Nanobody edits against a response regulatory domain

The target was a response regulatory domain-containing protein from Acidobacteriota, possibly a single domain of it: MSANGENRVTIFLVEEDDETRRPLVRNLRGDGYHVIIALDEEDALERVGGGGVSADLVLVNLVGKSAEEALVTGRRIRVHAKCDGHTPVVIVADKYGEDVEGTEANVGGNDWVLYLGEEPNQLRNLLARLLHRNGGR

The starting binder was a nanobody of 114 residues: QVQLQESGGGLVQAGGSLRLSCAASGSISSFRRMGWYRQAPGKQREFVAISRPDNTEYAGSVKGRFTISRDNAKNTVYLQMNSLEPEDTAVYYCNVMRRFFEYWGQGTQVTVSA

Co-folded model of the target and the binder:
Amino acid sequence: MSANGENRVTIFLVEEDDETRRPLVRNLRGDGYHVIIALDEEDALERVGGGGVSADLVLVNLVGKSAEEALVTGRRIRVHAKCDGHTPVVIVADKYGEDVEGTEANVGGNDWVLYLGEEPNQLRNLLARLLHRNGGR
Amino acid sequence: QVQLQESGGGLVQAGGSLRLSCAASGSISSFRRMGWYRQAPGKQREFVAISRPDNTEYAGSVKGRFTISRDNAKNTVYLQMNSLEPEDTAVYYCNVMRRFFEYWGQGTQVTVSA
């Protein structure tokens, strides 16, 4: 059962880039997700610090941070957001070469690094796969 | 919202040069893909040049004559166009990809007279 009490899947989003946040949230909600929004790492940790927040996936896009630094944040959110330990954490990579562009890498457990390419559905397809959906919801 | 403003177009004689600029406004994170497309009257928009972190690509018709470059401090991409030909006449559009989204400028006219 998802934590939102309806059958909608909840994504906890950390998105530091103002120009990306609004259209990304619109697209995720258009795909049928409930989205909890944090503006940066500090905001995210504050929101989950009271223990009343839960999510089915944690999506982290931090500006200027390494994937390992972003993973620390995502893992802390998962621990504090009353998620089960299998809840996916997805990190949007900031710097990467063409050799990994357009791919996703599992980096242990259910932790993923997304290397954005030019395919418009890359994120949608990854989320559907990790949340066990057929891409129709 | 990302806004792109092209400039530097105009009228030039064949053999001449122009430098197009595309300045991004608003809050800017890293752009992976920045590039230029063009559309001549009665034709479909076509690729001109693209800058990516690991490579630069040019359309065959402009290779060796056009050079794309970036100035990160000014959030600006440039297209240096040398040895211009009448067939280069078109509206030139800036195109960028930022994270999950693609953006287009409004275009700048380039006219190359014989």
């Amino acid at each position: 059962m998802s934590a939102n009490g309806e059958n909608r899947v909840t994504i906890f989003l950390v998105e530091e880039d103002d120009e990306t946040r609004r259209p990304l949230v619109r697209n995720l909600r258009g795909d049928g997700y409930h989205v909890i929004i944090a503006l940066d790492e500090e905001d995210a940790l504050e929101r989950v610090g009271g223990g009343g927040v839960s999510a089915d996936l944690v999506l982290v896009n931090l500006v200027g941070k390494s994937a390992e630094e972003a993973l620390v944040t995502g893992r802390r959110i998962r621990v504090h957001a009353k998620c089960d330990g299998h809840t996916p954490v997805v990190i949007v990579a900031d710097k990467y070469g063409e050799d990994v562009e357009g791919t996703e890498a599992n980096v242990g457990g259910n932790d993923w690094v997304l290397y954005l390419g030019e395919e418009p559905n890359q994120l949608r397809n990854l989320l559907a796969r990790l949340l066990h959906r057929n891409g129709g919801r | 919202q990302v806004q792109l403003q092209e400039s530097g177009g105009g009228l030039v004689q064949a053999g001449g040069s122009l430098r197009l600029s595309c300045a991004a406004s608003g809050s800017i994170s890293s752009f992976r893909r920045m590039g230029w497309y063009r559309q001549a009257p009665g034709k479909q928009r076509e690729f001109v040049a693209i800058s990516r972190p690991d490579n630069t690509e040019y359309a065959g018709s402009v290779k060796g004559r056009f050079t794309i470059s970036r100035d990160n401090a000014k959030n600006t991409v440039y297209l240096q166009m040398n040895s211009l030909e009448p067939e280069d006449t078109a509206v030139y559009y800036c195109n960028v990809m930022r994270r999950f989204f693609e953006y287009w400028g409004q275009g700048t006219q380039v006219t190359v007279s014989a």

The site combined acidic loops, bearing the target's D17, E98, E101 and E118, with a largely nonpolar patch around its T20, P23, L24, V92 and L116. The binder's CDR1 and CDR2 met the loops, while CDR3 reached the patch. Numbering is sequential along each chain and follows no antibody scheme.

All structures were predicted, and every effect was computed by comparing modelled interfaces rather than measured. Each candidate was made from and judged against the reference, the best design up to that point.

The first candidate, S27H+Y103R, scored far below the starting design. The binder's S27 in CDR1 and Y103 in CDR3 had only grazed the target's D17 and E19, respectively. No reliable pose emerged for the candidate, and such faint original contacts did not explain the loss.

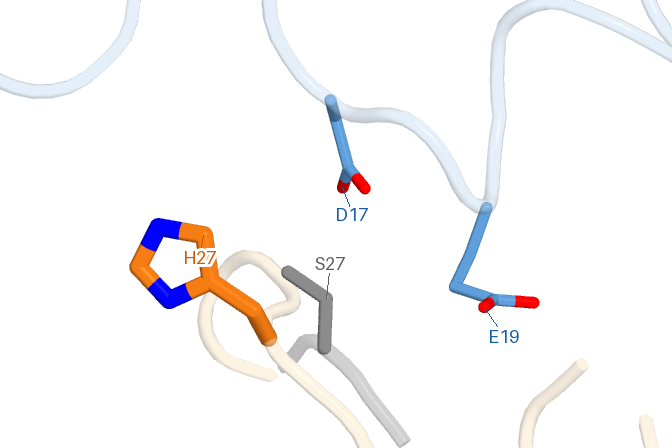
S27H near target D17 and E19, with the variant laid onto the earlier pose, the old side chain gray, the new one orange and target residues blue. Only one of the repeated predictions is pictured each time, with dashes for its possible hydrogen bonds; the text goes by what most predictions agree on, which may be fewer bonds.

With R32Y+F100Y, predicted binding was much weaker. The binder's R32 in CDR1 had lain against target Y96, hydrogen-bonded to its backbone and formed a salt bridge with target E101. Binder F100 in CDR3 had nestled among the target's T20, L24, V92, L116 and L123. The new pose was uncertain, but losing the charge or pushing a hydroxyl into nonpolar surroundings could each have been costly.

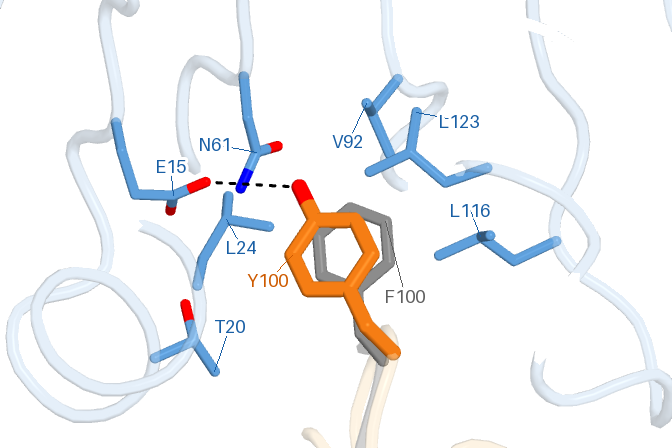
F100Y among target T20, L24, V92, L116 and L123.

D54E+F101W sharply decreased predicted affinity. In CDR2, binder D54 had touched target G97 and E98 and hydrogen-bonded to the E98 backbone, despite their like charges. In CDR3, binder F101 had rested on the target's helical T20, P23 and L24. Both replacements were larger and may have fitted poorly, though no dependable pose showed how.

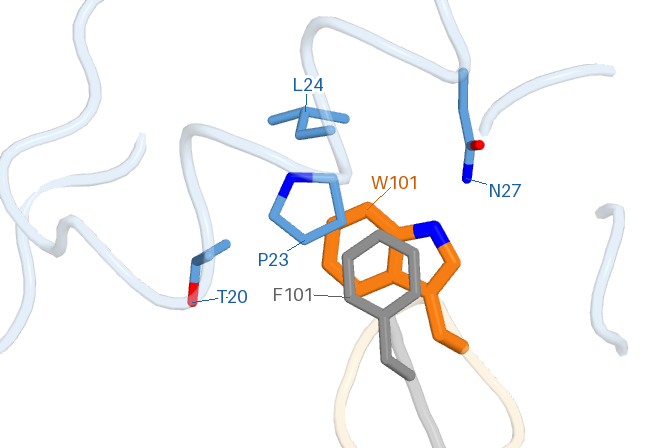
F101W beside target T20, P23, L24 and N27.

The modelled interaction became far weaker with R33M+N55P. Binder R33 in CDR1 had formed a salt bridge with target E118, and binder N55 in CDR2 a hydrogen bond with target E98. Methionine has no charge, and proline lacks a hydrogen-bond donor and constrains the backbone. Either could have mattered; the candidate could not be placed with confidence.

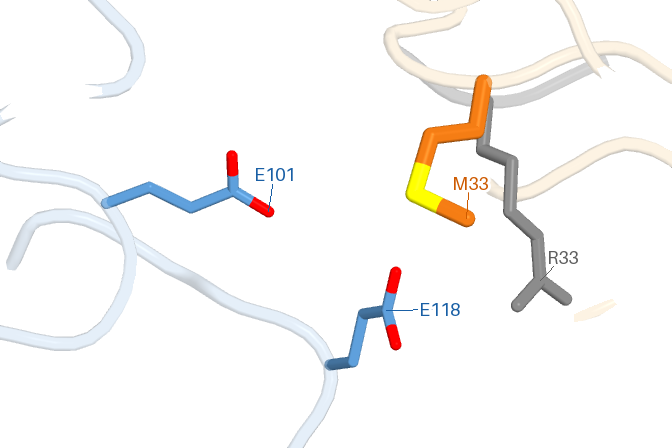
R33M near target E101 and E118.

R32S+F101Y scored well below the reference and gave no trustworthy pose. Serine was probably too short to replace the binder arginine's contacts with target Y96 and E101, while tyrosine added a polar group to the ring that had lain on target P23 and L24. Their effects could not be separated.

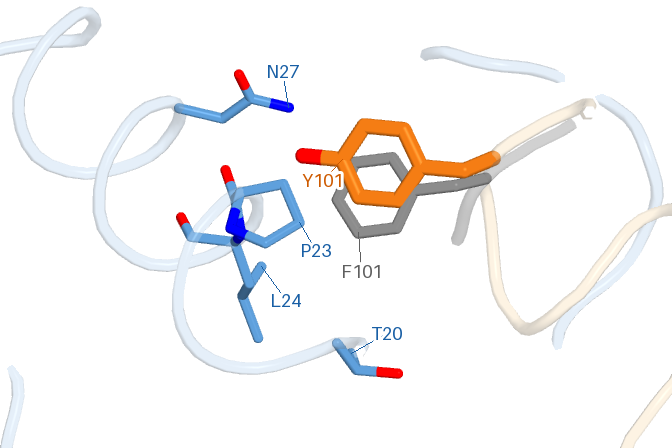
F101Y near target T20, P23, L24 and N27, with the variant laid onto the earlier pose.

Predicted affinity decreased with M97Q+R99T, both in CDR3. Binder M97 had leaned on target E118. Binder R99 had reached target T20 and N61, hydrogen-bonding to N61 and forming a salt bridge with target D94. The pose was again unresolved, although a short threonine would plausibly have left much of that space empty.

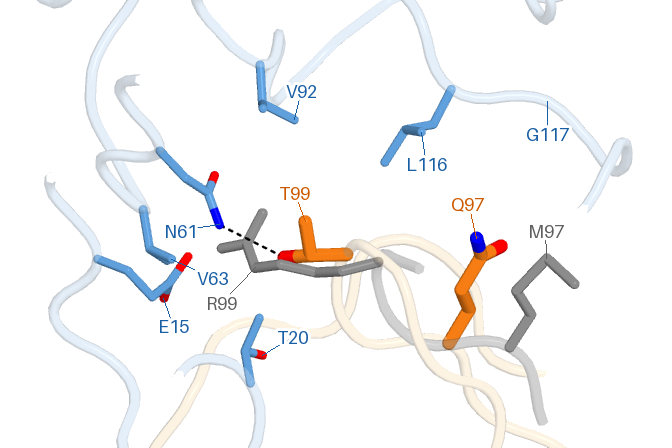
M97Q+R99T with target T20, N61, V92, L116 and G117.

For D54L+F101Y, predicted binding was weaker, with no settled pose. Leucine removed the binder's negative charge near target E98, but also a side chain capable of hydrogen bonding. Tyrosine again put a hydroxyl on the ring facing the target helix. Both candidates containing F101Y had lost ground, but each carried another edit.

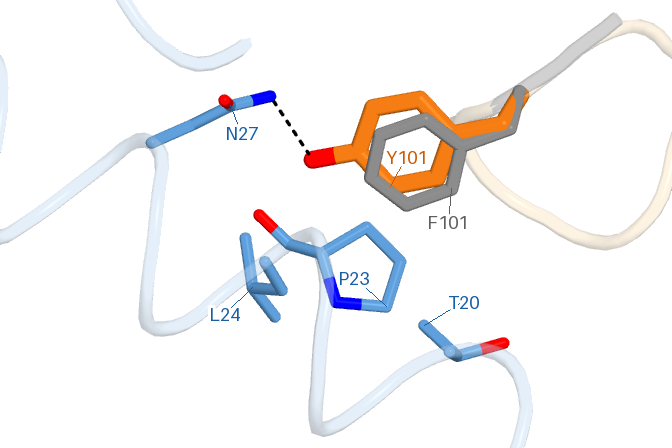
F101Y beside target T20, P23, L24 and N27.

S27D+R32G also weakened the modelled interaction. Aspartate introduced a negative charge near target D17, and glycine removed the side chain that had engaged target Y96 and E101. Without a credible pose, repulsion and lost contacts remained only possible explanations.

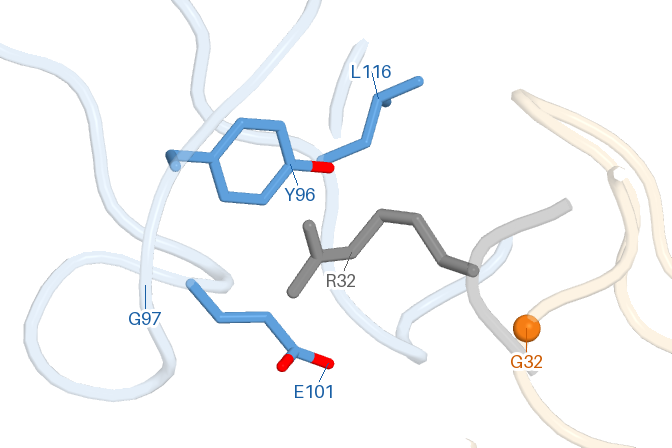
R32G near target Y96, G97, E101 and L116.

R52K+D54G, in CDR2, scored about level with the reference and was not kept. The binder's R52 had paired with target E118, whereas lysine paired with target E101. Glycine gave up the aspartate's contacts around target E98 along with its like-charge clash. Elsewhere, binder S27 gained a hydrogen bond to target D17, and binder M97 left target E118. Gains and losses apparently balanced, so the aspartate was dispensable in this combination.

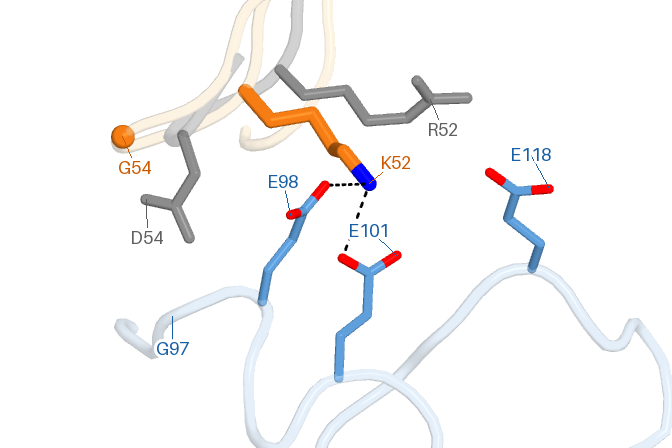
R52K+D54G with target G97, E98, E101 and E118.

With R98K+R99H in CDR3, predicted affinity increased. Binder K98 kept the arginine's salt bridge to target D17 and exchanged packing on target E19 for a hydrogen bond to target T20. Binder H99 gave up the arginine's contacts with target T20, N61 and D94 and lay against target L116.

CDR1 also engaged more closely, with binder S27 hydrogen-bonding to target D17 and touching E19, and binder I28 packing against target D17. Meanwhile binder F100 left target T20 and L24, and binder N55 lost its bond to target E98. The benefit may have come from this wider rearrangement, and neither edit could be credited alone. Both were carried forward as the new reference.

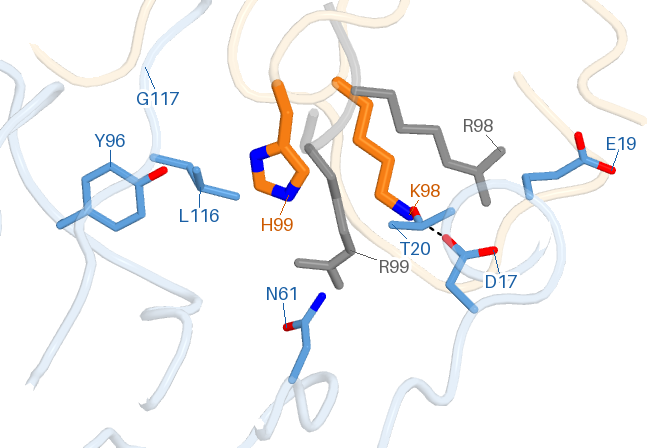
R98K+R99H with target D17, E19, T20, N61 and L116.

D54K+H99N scored below this new reference. Lysine might have suited the target's acidic E98 and D99, yet it found no stable partner, and the aspartate's bond to the target backbone disappeared. Asparagine traded packing on target L116 for hydrogen bonds to target T20 and N61. The binder shifted, its R32 moving onto target L116 and its S27 and I28 leaving target D17. The new polar contacts apparently failed to compensate.

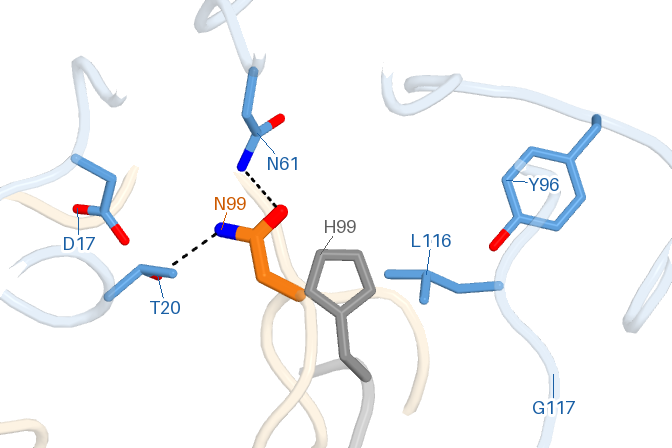
H99N near target T20, N61, Y96 and L116.

Predicted binding was weaker with S27H+K98R. Histidine replaced the binder serine's contacts at target D17 and E19 with a backbone hydrogen bond to target D18 and packing on target V63, which binder I28 no longer touched. Arginine preserved the lysine's bonds to target D17 and T20, making the altered CDR1 the likelier cause.

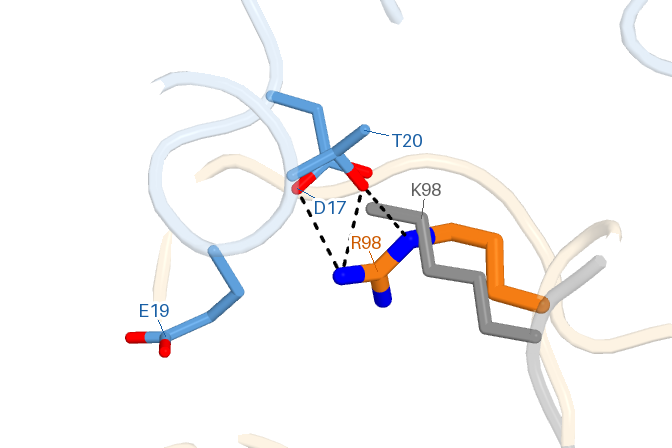
K98R beside target D17, E19 and T20.

S27T+R52Q decreased predicted affinity. Threonine still touched target E19 but hydrogen-bonded to target D18 in place of D17, and the neighbouring binder I28 and S29 lost contacts with D17 too. Glutamine surrendered the salt bridge to target E118 and only brushed target E98. Although binder K98 gained a salt bridge to target D94, a looser hold on D17 or the missing CDR2 charge may have outweighed it.

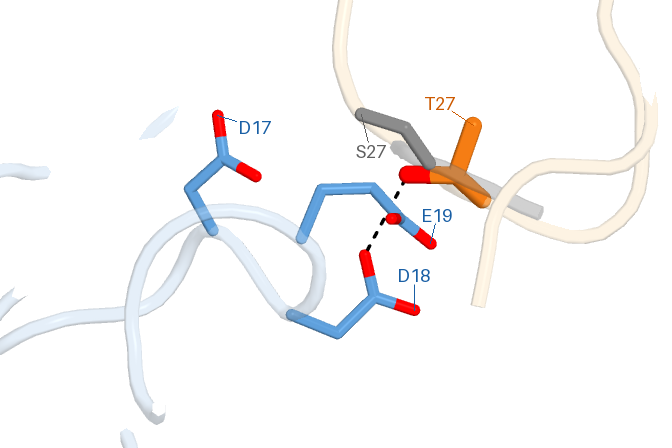
S27T beside target D17, D18 and E19.

R52K+K98R left the modelled interaction essentially unchanged, and the reference stayed. Binder K52 retained the salt bridge to target E118 and added bridges to target E98 and E101, while binder P53 lost touch with target E98. Binder R98 bonded to target D17 and T20 as lysine had. Lysine and arginine seemed interchangeable here, and extra salt bridges brought no evident benefit.

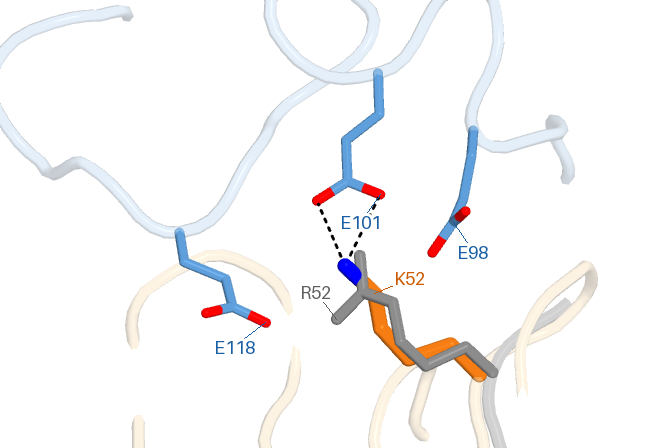
R52K among target E98, E101 and E118.

The CDR2 pair P53R+D54T scored below the reference. Binder P53 had rested against target E98, but arginine hardly reached target D94. Threonine hydrogen-bonded to target E98, though the aspartate's bond to its backbone was gone. The pose moved, bringing binder R32 onto target L116 while the binder's Q1 and V2 lost contacts with target E19 and its S27 lost the bond to target D17. Changing CDR2 thus seemed to disturb the far side of the interface.

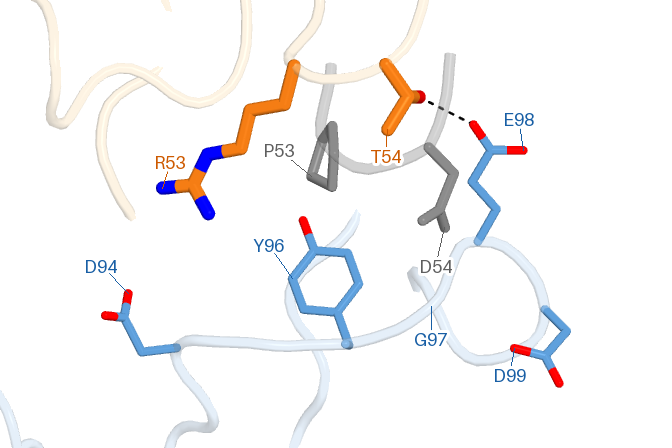
P53R+D54T with target D94, Y96, G97, E98 and D99.

D54T+H99G made predicted binding much weaker. This time threonine lay on target Y96, away from the aspartate's partner E98. Glycine, lacking the histidine ring, scarcely met target T20 and L116. The binder shifted again, and its S27 lost target D17 and E19. Since D54T with P53R had cost less, emptying binder position 99 plausibly contributed.

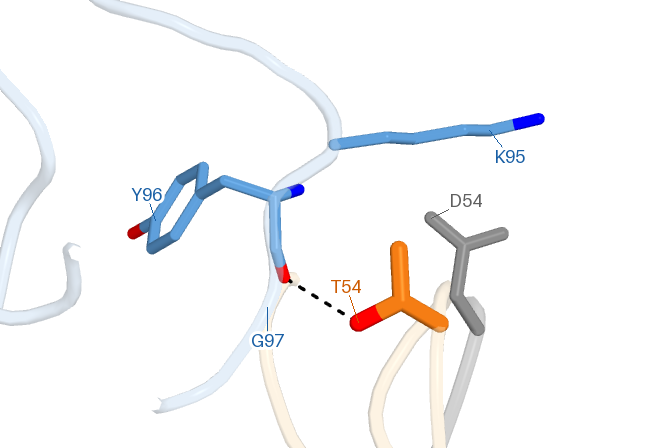
D54T near target K95, Y96 and G97, with the old binder laid onto the new pose.

With R52K+H99W, the modelled interaction became stronger. Binder K52 formed salt bridges with target E98 and E101 in place of E118. Where histidine had packed only against target L116, tryptophan spread across the target's T20, N61, V92 and L116. The gain came even though binder K98 lost its bonds to target D17 and T20. Earlier candidates containing R52K had merely tied, so the larger ring was the likelier source, although it was never tested alone. Both edits entered the reference.

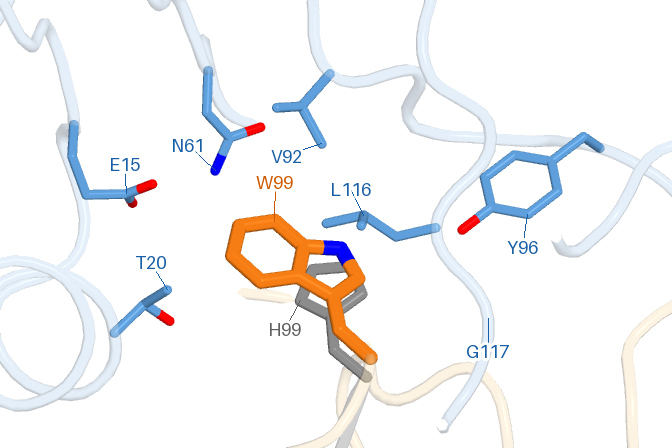
H99W among target T20, N61, V92 and L116.

Predicted affinity decreased steeply with K98E+F100V, and no reliable pose remained. Binder K98 had by then only skimmed target D17, T20 and N61, but glutamate would have brought negative charge into an acidic neighbourhood. Binder F100 had come to lie on target E118, E119 and P120, a surface the smaller valine probably could not cover.

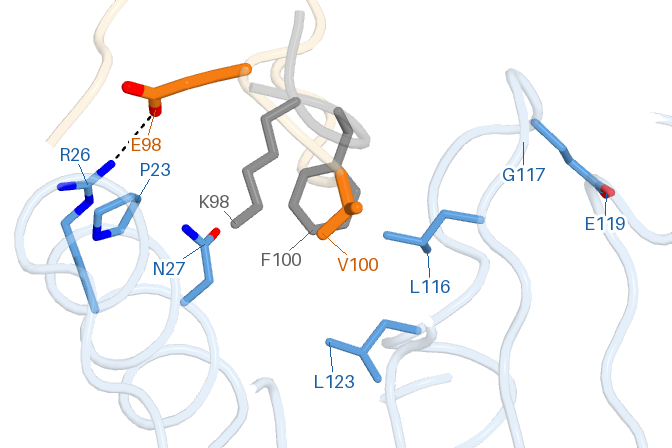
K98E+F100V with target P23, L116, G117, E119 and L123.

The best design overall carried R52K+R98K+R99W relative to the start and scored far above it, with a moderately confident predicted interface: QVQLQESGGGLVQAGGSLRLSCAASGSISSFRRMGWYRQAPGKQREFVAISKPDNTEYAGSVKGRFTISRDNAKNTVYLQMNSLEPEDTAVYYCNVMKWFFEYWGQGTQVTVSA

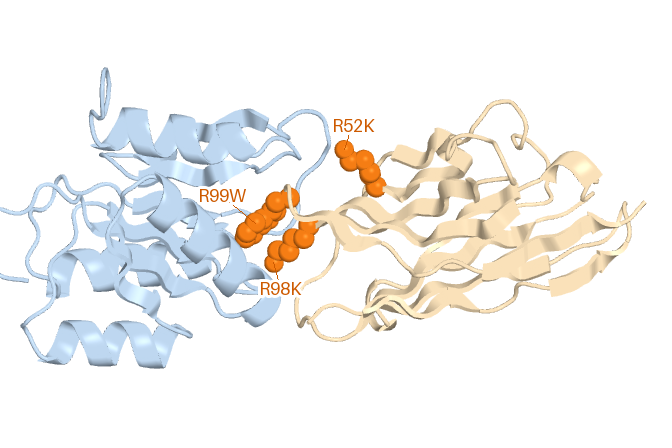
The whole final complex, with the target pale blue, the binder pale orange and side chains that differ from the start as orange spheres.

Against this target, the predictions favored an aromatic CDR3 flanked by positive charge. Binder position 99 did best with tryptophan covering target T20, N61, V92 and L116. Phenylalanine remained preferred at binder 100, beside target E118 to P120, and at binder 101, on the target helix. Around these, binder R32 engaged target Y96 and E101, binder R33 paired with target E118, and either lysine or arginine served at binder 52 and 98. A small serine at binder 27, together with I28 and S29, held target D17, while the binder's first residues met target E19.

The predictions disfavored candidates with small side chains at binder 99, replacements for either phenylalanine, loss of positive charge at binder 32, 33, 52 or 98, or larger residues at binder 27. At binder 54, only glycine appeared in a candidate that matched its reference, so removing a like-charge contact was no guarantee of a gain. Because every edit came with a partner, these preferences rested on combinations, and all remained predictions.